Biochemist: The target is a hemerythrin-like metal-binding protein from Oxalobacteraceae: MDTWNEEMALGLPAIDETHAALFSAIARLEQLDDQQFTTAFRDLIAAVERDFRDEEALMEEIGFPSLASHREQHARVLCGLHHAWAAVDEGDLAQGRHALTLLPQWLLFHQATMDMDMALAAALELAQQHAN

The starting minibinder is: SEEEREKIKEILEELKEHIEKMERKLEKFEEYYEELKEAREELEEEGDEGKAITYEFFEEAFGYELEKFKELIEKAKRLYEELKKEL

Computed backbone of the complex, before any changes:
Amino acid sequence: MDTWNEEMALGLPAIDETHAALFSAIARLEQLDDQQFTTAFRDLIAAVERDFRDEEALMEEIGFPSLASHREQHARVLCGLHHAWAAVDEGDLAQGRHALTLLPQWLLFHQATMDMDMALAAALELAQQHAN
Amino acid sequence: SEEEREKIKEILEELKEHIEKMERKLEKFEEYYEELKEAREELEEEGDEGKAITYEFFEEAFGYELEKFKELIEKAKRLYEELKKEL
Repeated sequence: MDTWNEEMALGLPAIDETHAALFSAIARLEQLDDQQFTTAFRDLIAAVERDFRDEEALMEEIGFPSLASHREQHARVLCGLHHAWAAVDEGDLAQGRHALTLLPQWLLFHQATMDMDMALAAALELAQQHAN
Repeated sequence: SEEEREKIKEILEELKEHIEKMERKLEKFEEYYEELKEAREELEEEGDEGKAITYEFFEEAFGYELEKFKELIEKAKRLYEELKKEL
């Protein structure tokens, strides 16, 4: 229901573009018939995996706090998607469609958490410059 | 100096705006998390183990994000109060 908008942007173009693309892909999947859904769902999972790898790589490069915890939660989401994929692969598309309703909401949470984490880091950096 | 105090005031304003924005989002996230837990419980009562397992993975991920979000808001509030003392 919630969709990507500019207020969600982190200001990191590569990540912001990938997240916007994921929201668009999810919305498109919701409109596909059953015959198209299975392949598209598999492709979505691959896209999520790429997005998570890119996020983790950037977080490592800039020394983002809580990287280990972010990796763990990425793995939990991927486990849920892969569990649903196993069912879709066997013909139970309903489990895939249900998982698809959960993913956008988690992405909104995740984006908001990263936004706050970045804002706090920026505020701390500026406060330290003042103290010096 | 007056220049340093103005920088602190700018930081305080931006931090306050983020805190207020995030507190509004927290209310929605808490509501959704409770709805998710209820949905998972209903699936378990209905014996739909496959869907319940998918929901469990997402419930754990949502729970982590919610706790992290709360932690960050509290840290931001503490920083706000500490910086305010320097005015």

Structural biologist: All structures and binding outcomes here are predictions, untested by experiment.

Biochemist: The first trial is Phe29His, at a binder residue in helix 1 that rests against target Phe109 and Ala112. What happens?

Structural biologist: Predicted binding is about the same, so the starting design remains the current lead. Histidine keeps the Phe109 contact, suggesting that a more polar ring suffices.

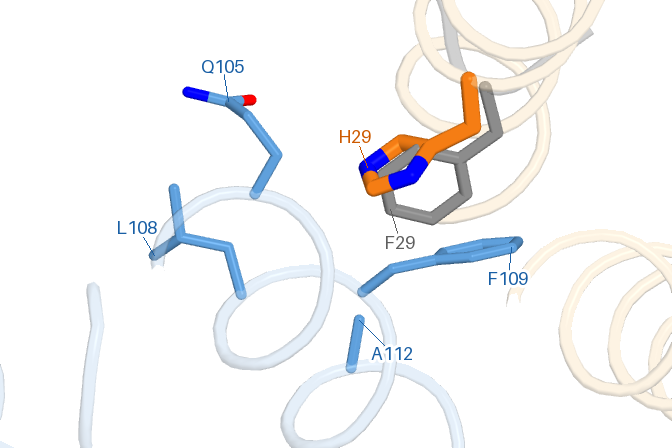
Phe29His, with the old side chain gray, the new one orange, and target residues, including Phe109 and Ala112, blue. These views use one predicted model apiece and draw its polar contacts as dashes; the text goes by what most predictions agree on, which may be fewer bonds.

Biochemist: Binder Lys25 only grazes target Ala112. What does Lys25Leu do?

Structural biologist: It ranks better and becomes the current lead. Leucine lightly touches target Leu108, Phe109 and Ala112, a nonpolar patch that probably suits it better than a charged residue.

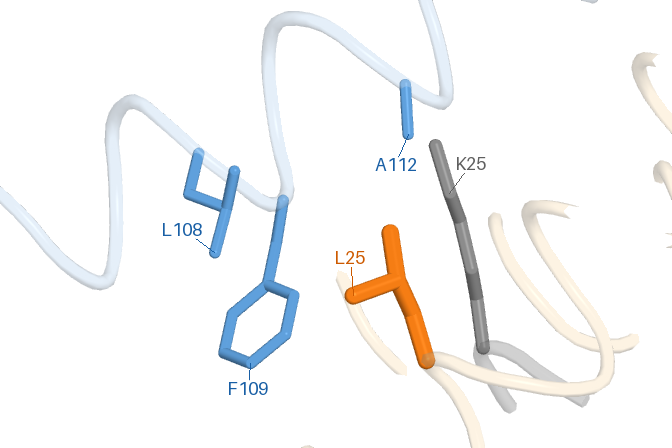
Lys25Leu beside target Leu108, Phe109 and Ala112.

Biochemist: And Lys21Ala + Phe58Gln? Lys21 forms a salt bridge with target Asp115, while Phe58, in helix 2, contacts target Gly80, Leu81 and Leu102.

Structural biologist: Predicted binding is weaker. The bridge disappears, and glutamine keeps Leu102 and hydrogen-bonds to target His98 but leaves Gly80 and Leu81. Either lost charge pairing or lost hydrophobic packing could be responsible.

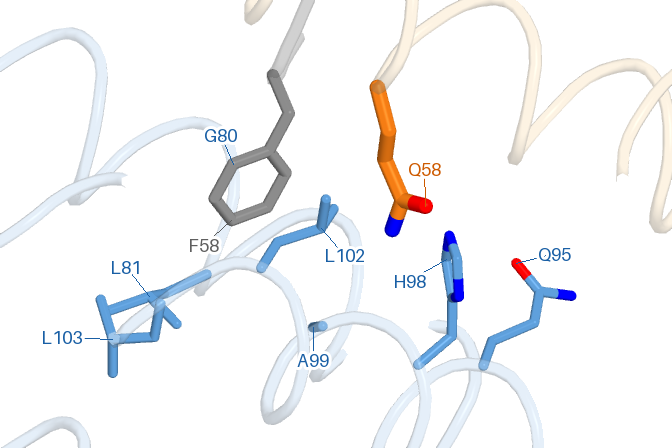
Phe58Gln with target Gly80, Leu81, His98 and Leu102.

Biochemist: Phe58His + Leu79Tyr changes that same phenylalanine, plus a leucine lying against target Ala123 and Leu124.

Structural biologist: The pair ranks about level and is not kept. His58 touches target Gly80, Ala99 and Leu102, and Tyr79 meets target Leu120 and Leu124. Both seem to trade one contact for another.

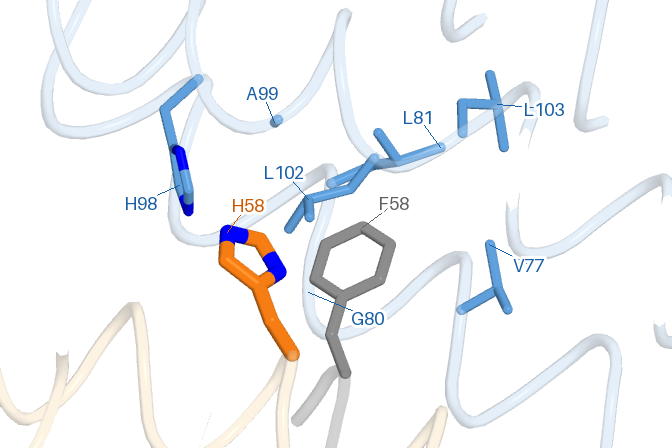
Phe58His with target Gly80, Leu81, Ala99 and Leu102.

Biochemist: What about Ile53Met + Glu65Asp? Ile53 touches target His83, and Glu65 hydrogen-bonds to target Gln73, His110 and Thr113.

Structural biologist: It ranks far worse. Methionine retains His83, whereas aspartate bonds to target Gln73 and Trp106 and loses His110 and Thr113. Being one carbon shorter, it probably cannot reach them.

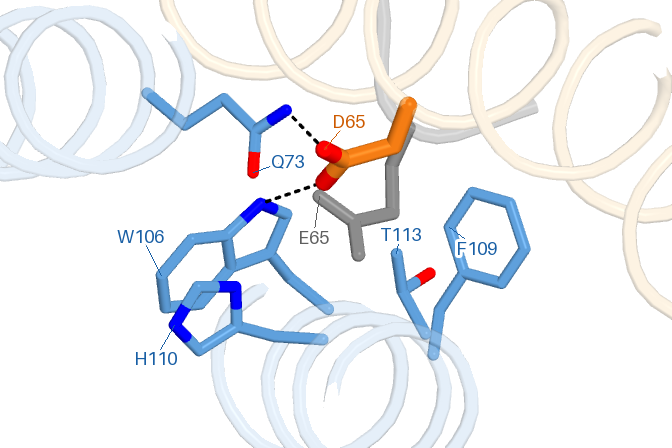
Glu65Asp among target Gln73, Trp106, His110 and Thr113.

Biochemist: Leu25Ser + Glu65Asp pairs that aspartate with a substitution at the leucine near target Phe109.

Structural biologist: Predicted binding is again far weaker. Serine makes no lasting contact, and aspartate loses the same bonds. The shared substitution is the likely cause, though neither trial isolates it.

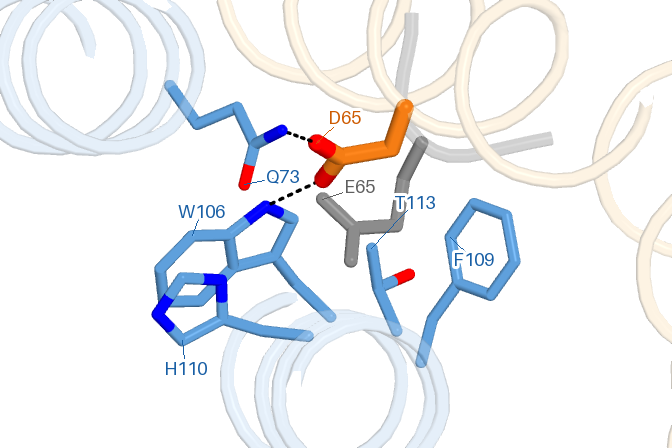
Glu65Asp with target Gln73, Phe109, His110 and Thr113.

Biochemist: How does Lys68Arg + Glu86Arg fare? Lys68 brushes target Ser66, Ser69, Gln73 and Asp117, and Glu86 sits against target His130.

Structural biologist: The ranking hardly moves, so neither is kept. Arg68 forms a salt bridge with Asp117, and Arg86 bonds to the backbone of target Ala127. Losing the bridge from binder Glu60 to target Arg76 may offset these gains.

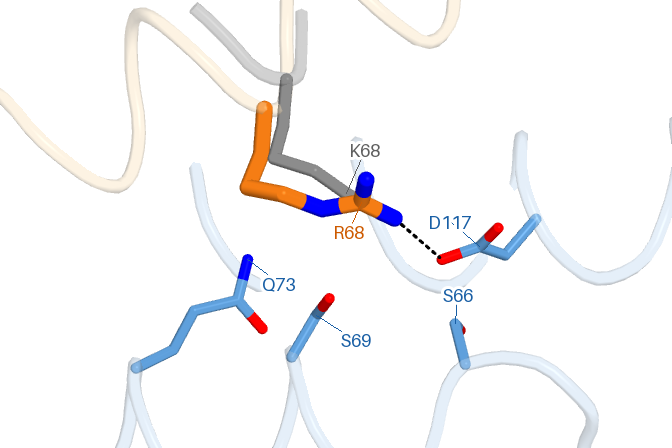
Lys68Arg near target Ser69 and Asp117.

Biochemist: Tyr64Asp replaces a ring lying against target Ser69 and Gln73. What follows?

Structural biologist: It roughly ties with the current lead, which stays. Aspartate exchanges that packing for a salt bridge to target Arg76, apparently an even trade.

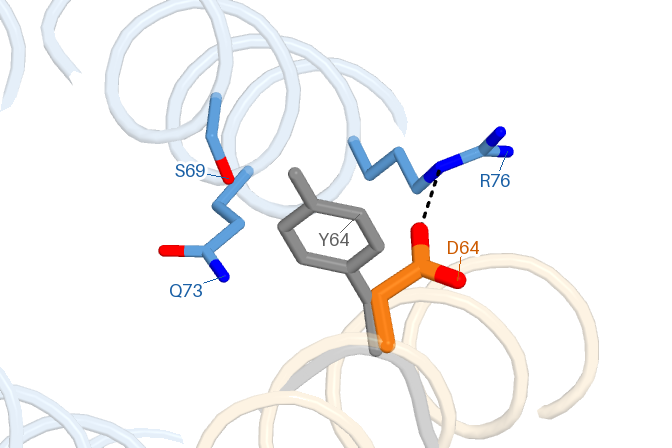
Tyr64Asp with target Ser69, Gln73 and Arg76.

Biochemist: And Phe57His, where the phenylalanine covers target Cys79, Gly80 and His83?

Structural biologist: Predicted binding is essentially unchanged, and phenylalanine stays. Histidine covers the same residues and adds a hydrogen bond to His83, so a flat ring may be what matters.

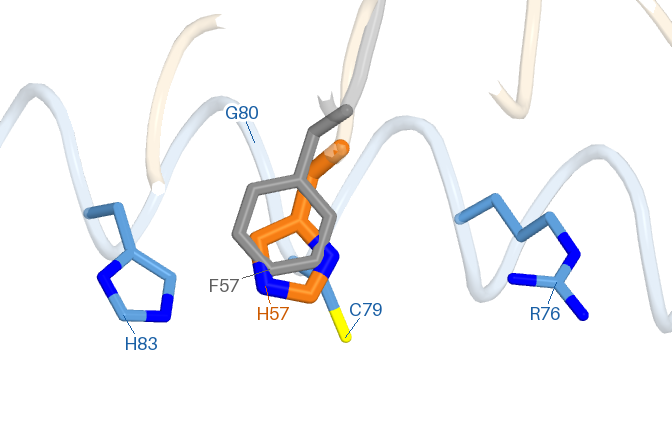
Phe57His against target Cys79, Gly80 and His83.

Biochemist: Next is Met22Gly + Phe29Gln. Met22 contacts target Ala112, Thr113 and Met116, and Phe29 contacts target Phe109.

Structural biologist: This outperforms in silico and becomes the current lead. Glycine only skims Met116, and glutamine keeps Phe109. Binder Leu25 now settles against Phe109, and binder Thr54 against target Ala99. The helices may seat differently, but the local contacts do not explain the gain.

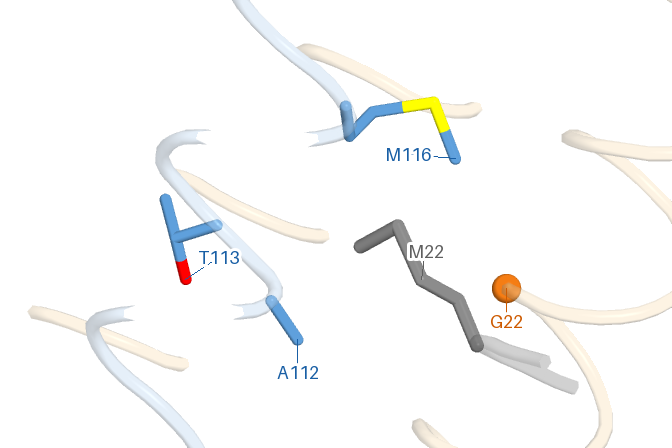
Met22Gly opposite target Ala112, Thr113 and Met116.

Biochemist: What of Ile53Leu + Tyr64Asp? Ile53 touches target His83, and Tyr64 now spans target Ser69, Glu72, Gln73 and Arg76.

Structural biologist: It is inferior by the score. Leucine keeps His83, and aspartate again pairs with Arg76. With its broader contacts, the tyrosine may now cost more to replace, although the leucine could contribute.

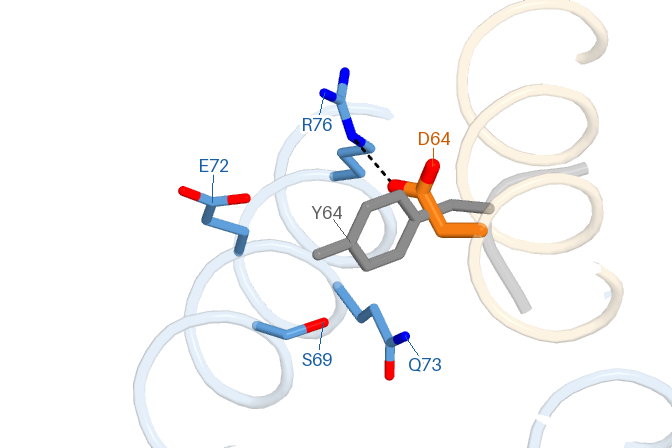
Tyr64Asp with target Ser69, Glu72, Gln73 and Arg76.

Biochemist: And Phe62Pro + Glu65Arg? Phe62 lies against target Gln105, Trp106 and Phe109, while Glu65 bonds to target His110.

Structural biologist: Surprisingly, it ranks about the same, and is not adopted. Proline touches target Arg76 instead, suggesting a shifted pose, and arginine finds no stable partner. The contacts do not explain the tie, especially as proline tends to disrupt helices.

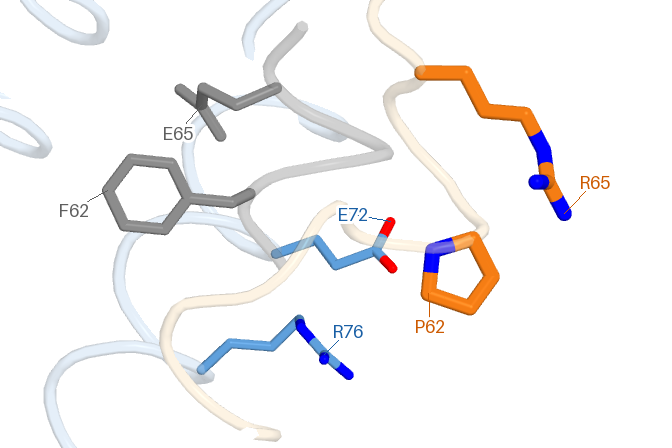
Phe62Pro + Glu65Arg near target Glu72 and Arg76, with the old binder laid onto the new pose.

Biochemist: In Lys51Thr + Phe58Trp, the lysine touches target His98, and the phenylalanine sits among target Val77, Gly80, Leu81, Ala99, Leu102 and Leu103.

Structural biologist: There is no clear change in rank, so the current lead stands. Threonine keeps His98 and bonds to target Gln95. Tryptophan trades Gly80 for target Trp106, so this hydrophobic pocket seems to accept a larger ring.

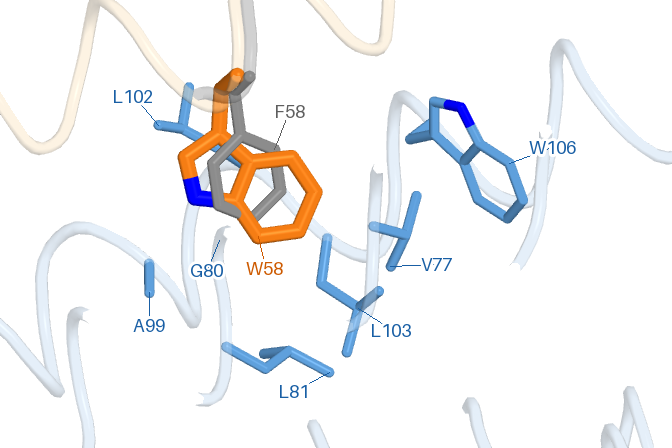
Phe58Trp among target Val77, Leu81, Leu102 and Trp106.

Biochemist: Phe62Trp + Tyr64Phe alters the binder rings beside target Trp106 and Gln73, respectively. How does it do?

Structural biologist: It underperforms in silico. Trp62 adds target Leu102, but Phe64 loses target Glu72 and Arg76, and binder Phe58 loses target Val77 and Leu103. Either the added bulk or the missing hydroxyl may disturb the fit.

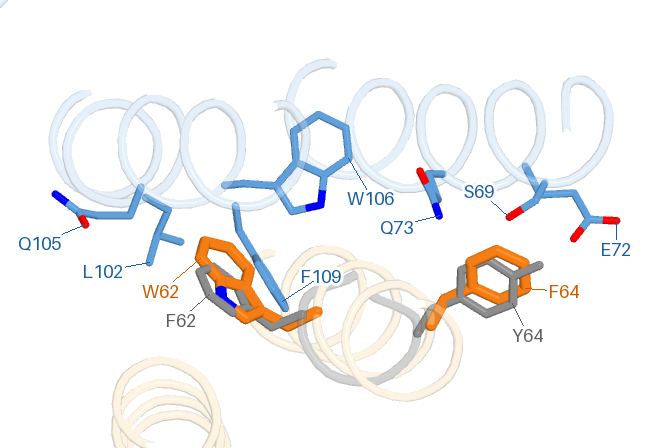
Phe62Trp + Tyr64Phe with target Glu72, Gln73, Leu102 and Trp106.

Biochemist: What about Phe58Tyr + Tyr64Ser, changing the pocket phenylalanine and that same tyrosine?

Structural biologist: The pair is predicted to diminish binding. Tyr58 bonds to the backbone of target Ala99 but loses target Gly80 and Leu81, while serine scarcely reaches target Gln73 and Arg76. The new bond probably cannot repay the packing lost at both sites.

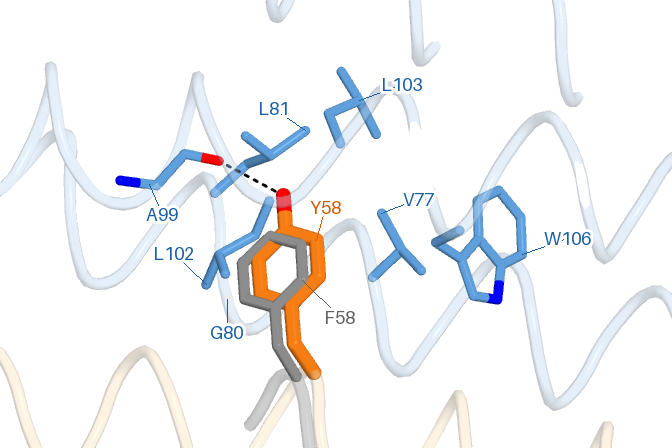
Phe58Tyr among target Gly80, Leu81, Ala99 and Leu102.

Biochemist: Glu65Thr comes alone. The glutamate touches target Gln73 and Phe109 and bonds to target His110.

Structural biologist: It ranks worse. Like aspartate, threonine bonds to target Gln73 and Trp106 but misses His110. Reach appears to matter in this pose; the arginine variant may have escaped the penalty by sitting differently.

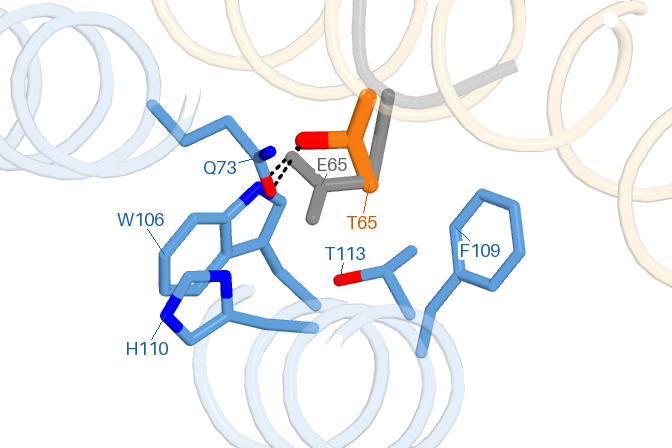
Glu65Thr with target Gln73, Trp106 and His110.

Biochemist: The backbone of binder Gly50 hydrogen-bonds to target His83. What does Gly50Ser do?

Structural biologist: Predicted binding holds steady, and glycine stays. Serine bonds to target Gln95 instead, plausibly an equivalent exchange.

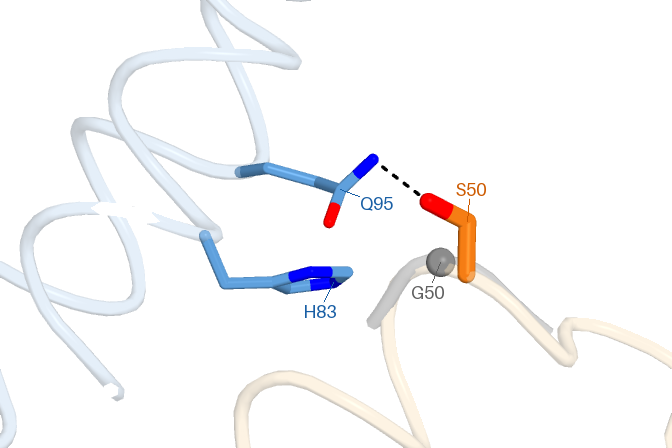
Gly50Ser near target His83 and Gln95.

Biochemist: And Lys7Leu + Leu66Tyr? Lys7 grazes target His130, and Leu66 leans on target Phe109.

Structural biologist: Predicted binding is weaker. Leu7 still only grazes His130, while Tyr66 loses Phe109, perhaps because its ring fits poorly. Hydrogen bonds from binder Thr54 and Tyr55 to target Gln95 and His98 also disappear.

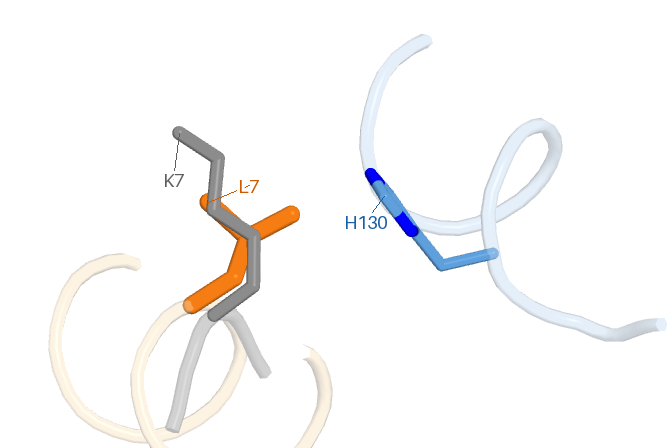
Lys7Leu near target His130.

Biochemist: How about Leu15Val + Lys51Leu? Leu15 contacts target Ala123, and Lys51 contacts target His98.

Structural biologist: The pair is predicted to boost binding and becomes the current lead. Valine only brushes Ala123, while Leu51 lies against both His98 and target Gln95. Binder Thr54 gains a bond to target His83, and binder Leu72 and Ala76 reach target Leu120. Helix 2 may sit more snugly, though neither substitution can be credited alone.

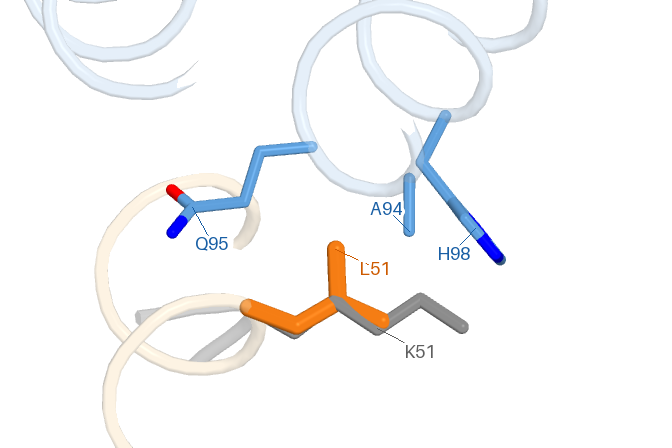
Lys51Leu beside target Ala94, Gln95 and His98.

Biochemist: Which design is best overall?

Structural biologist: The one carrying Leu15Val + Met22Gly + Lys25Leu + Phe29Gln + Lys51Leu. It ranks far better than the start, and its interface is predicted with confidence: SEEEREKIKEILEEVKEHIEKGERLLEKQEEYYEELKEAREELEEEGDEGLAITYEFFEEAFGYELEKFKELIEKAKRLYEELKKEL

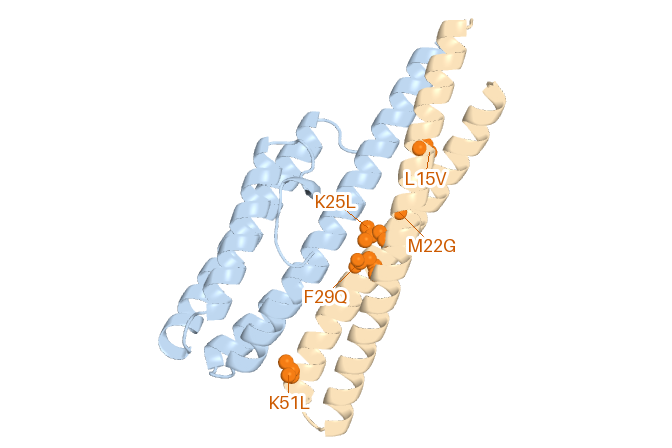
The final complex, with the target pale blue, the binder pale orange, and side chains that differ from the start as orange spheres.

Biochemist: So what does this target want from a binder?

Structural biologist: The predictions favor an interface carried mainly by helix 2. Binder position 58 suits a ring in the pocket around target Leu81 and Leu102: phenylalanine serves, and designs with histidine or tryptophan tie. Binder Phe62 covers target Trp106 and Phe109, and binder Tyr64 spans target Glu72, Gln73 and Arg76. Binder Glu65 has the length to hydrogen-bond to target His110 and Thr113, while position 57 accepts phenylalanine or histidine against target His83.

Around that core, they favor leucine over lysine at binder position 25 and, as pairs, Gly22 with Gln29 and Val15 with Leu51. They disfavor short side chains at 65. On evidence from paired substitutions only, they also disfavor glutamine or tyrosine at 58, tryptophan at 62, tyrosine at 66, and replacing Tyr64 once it packs broadly. An added hydrogen bond or salt bridge is no reason in itself to expect stronger binding, particularly when it costs existing packing.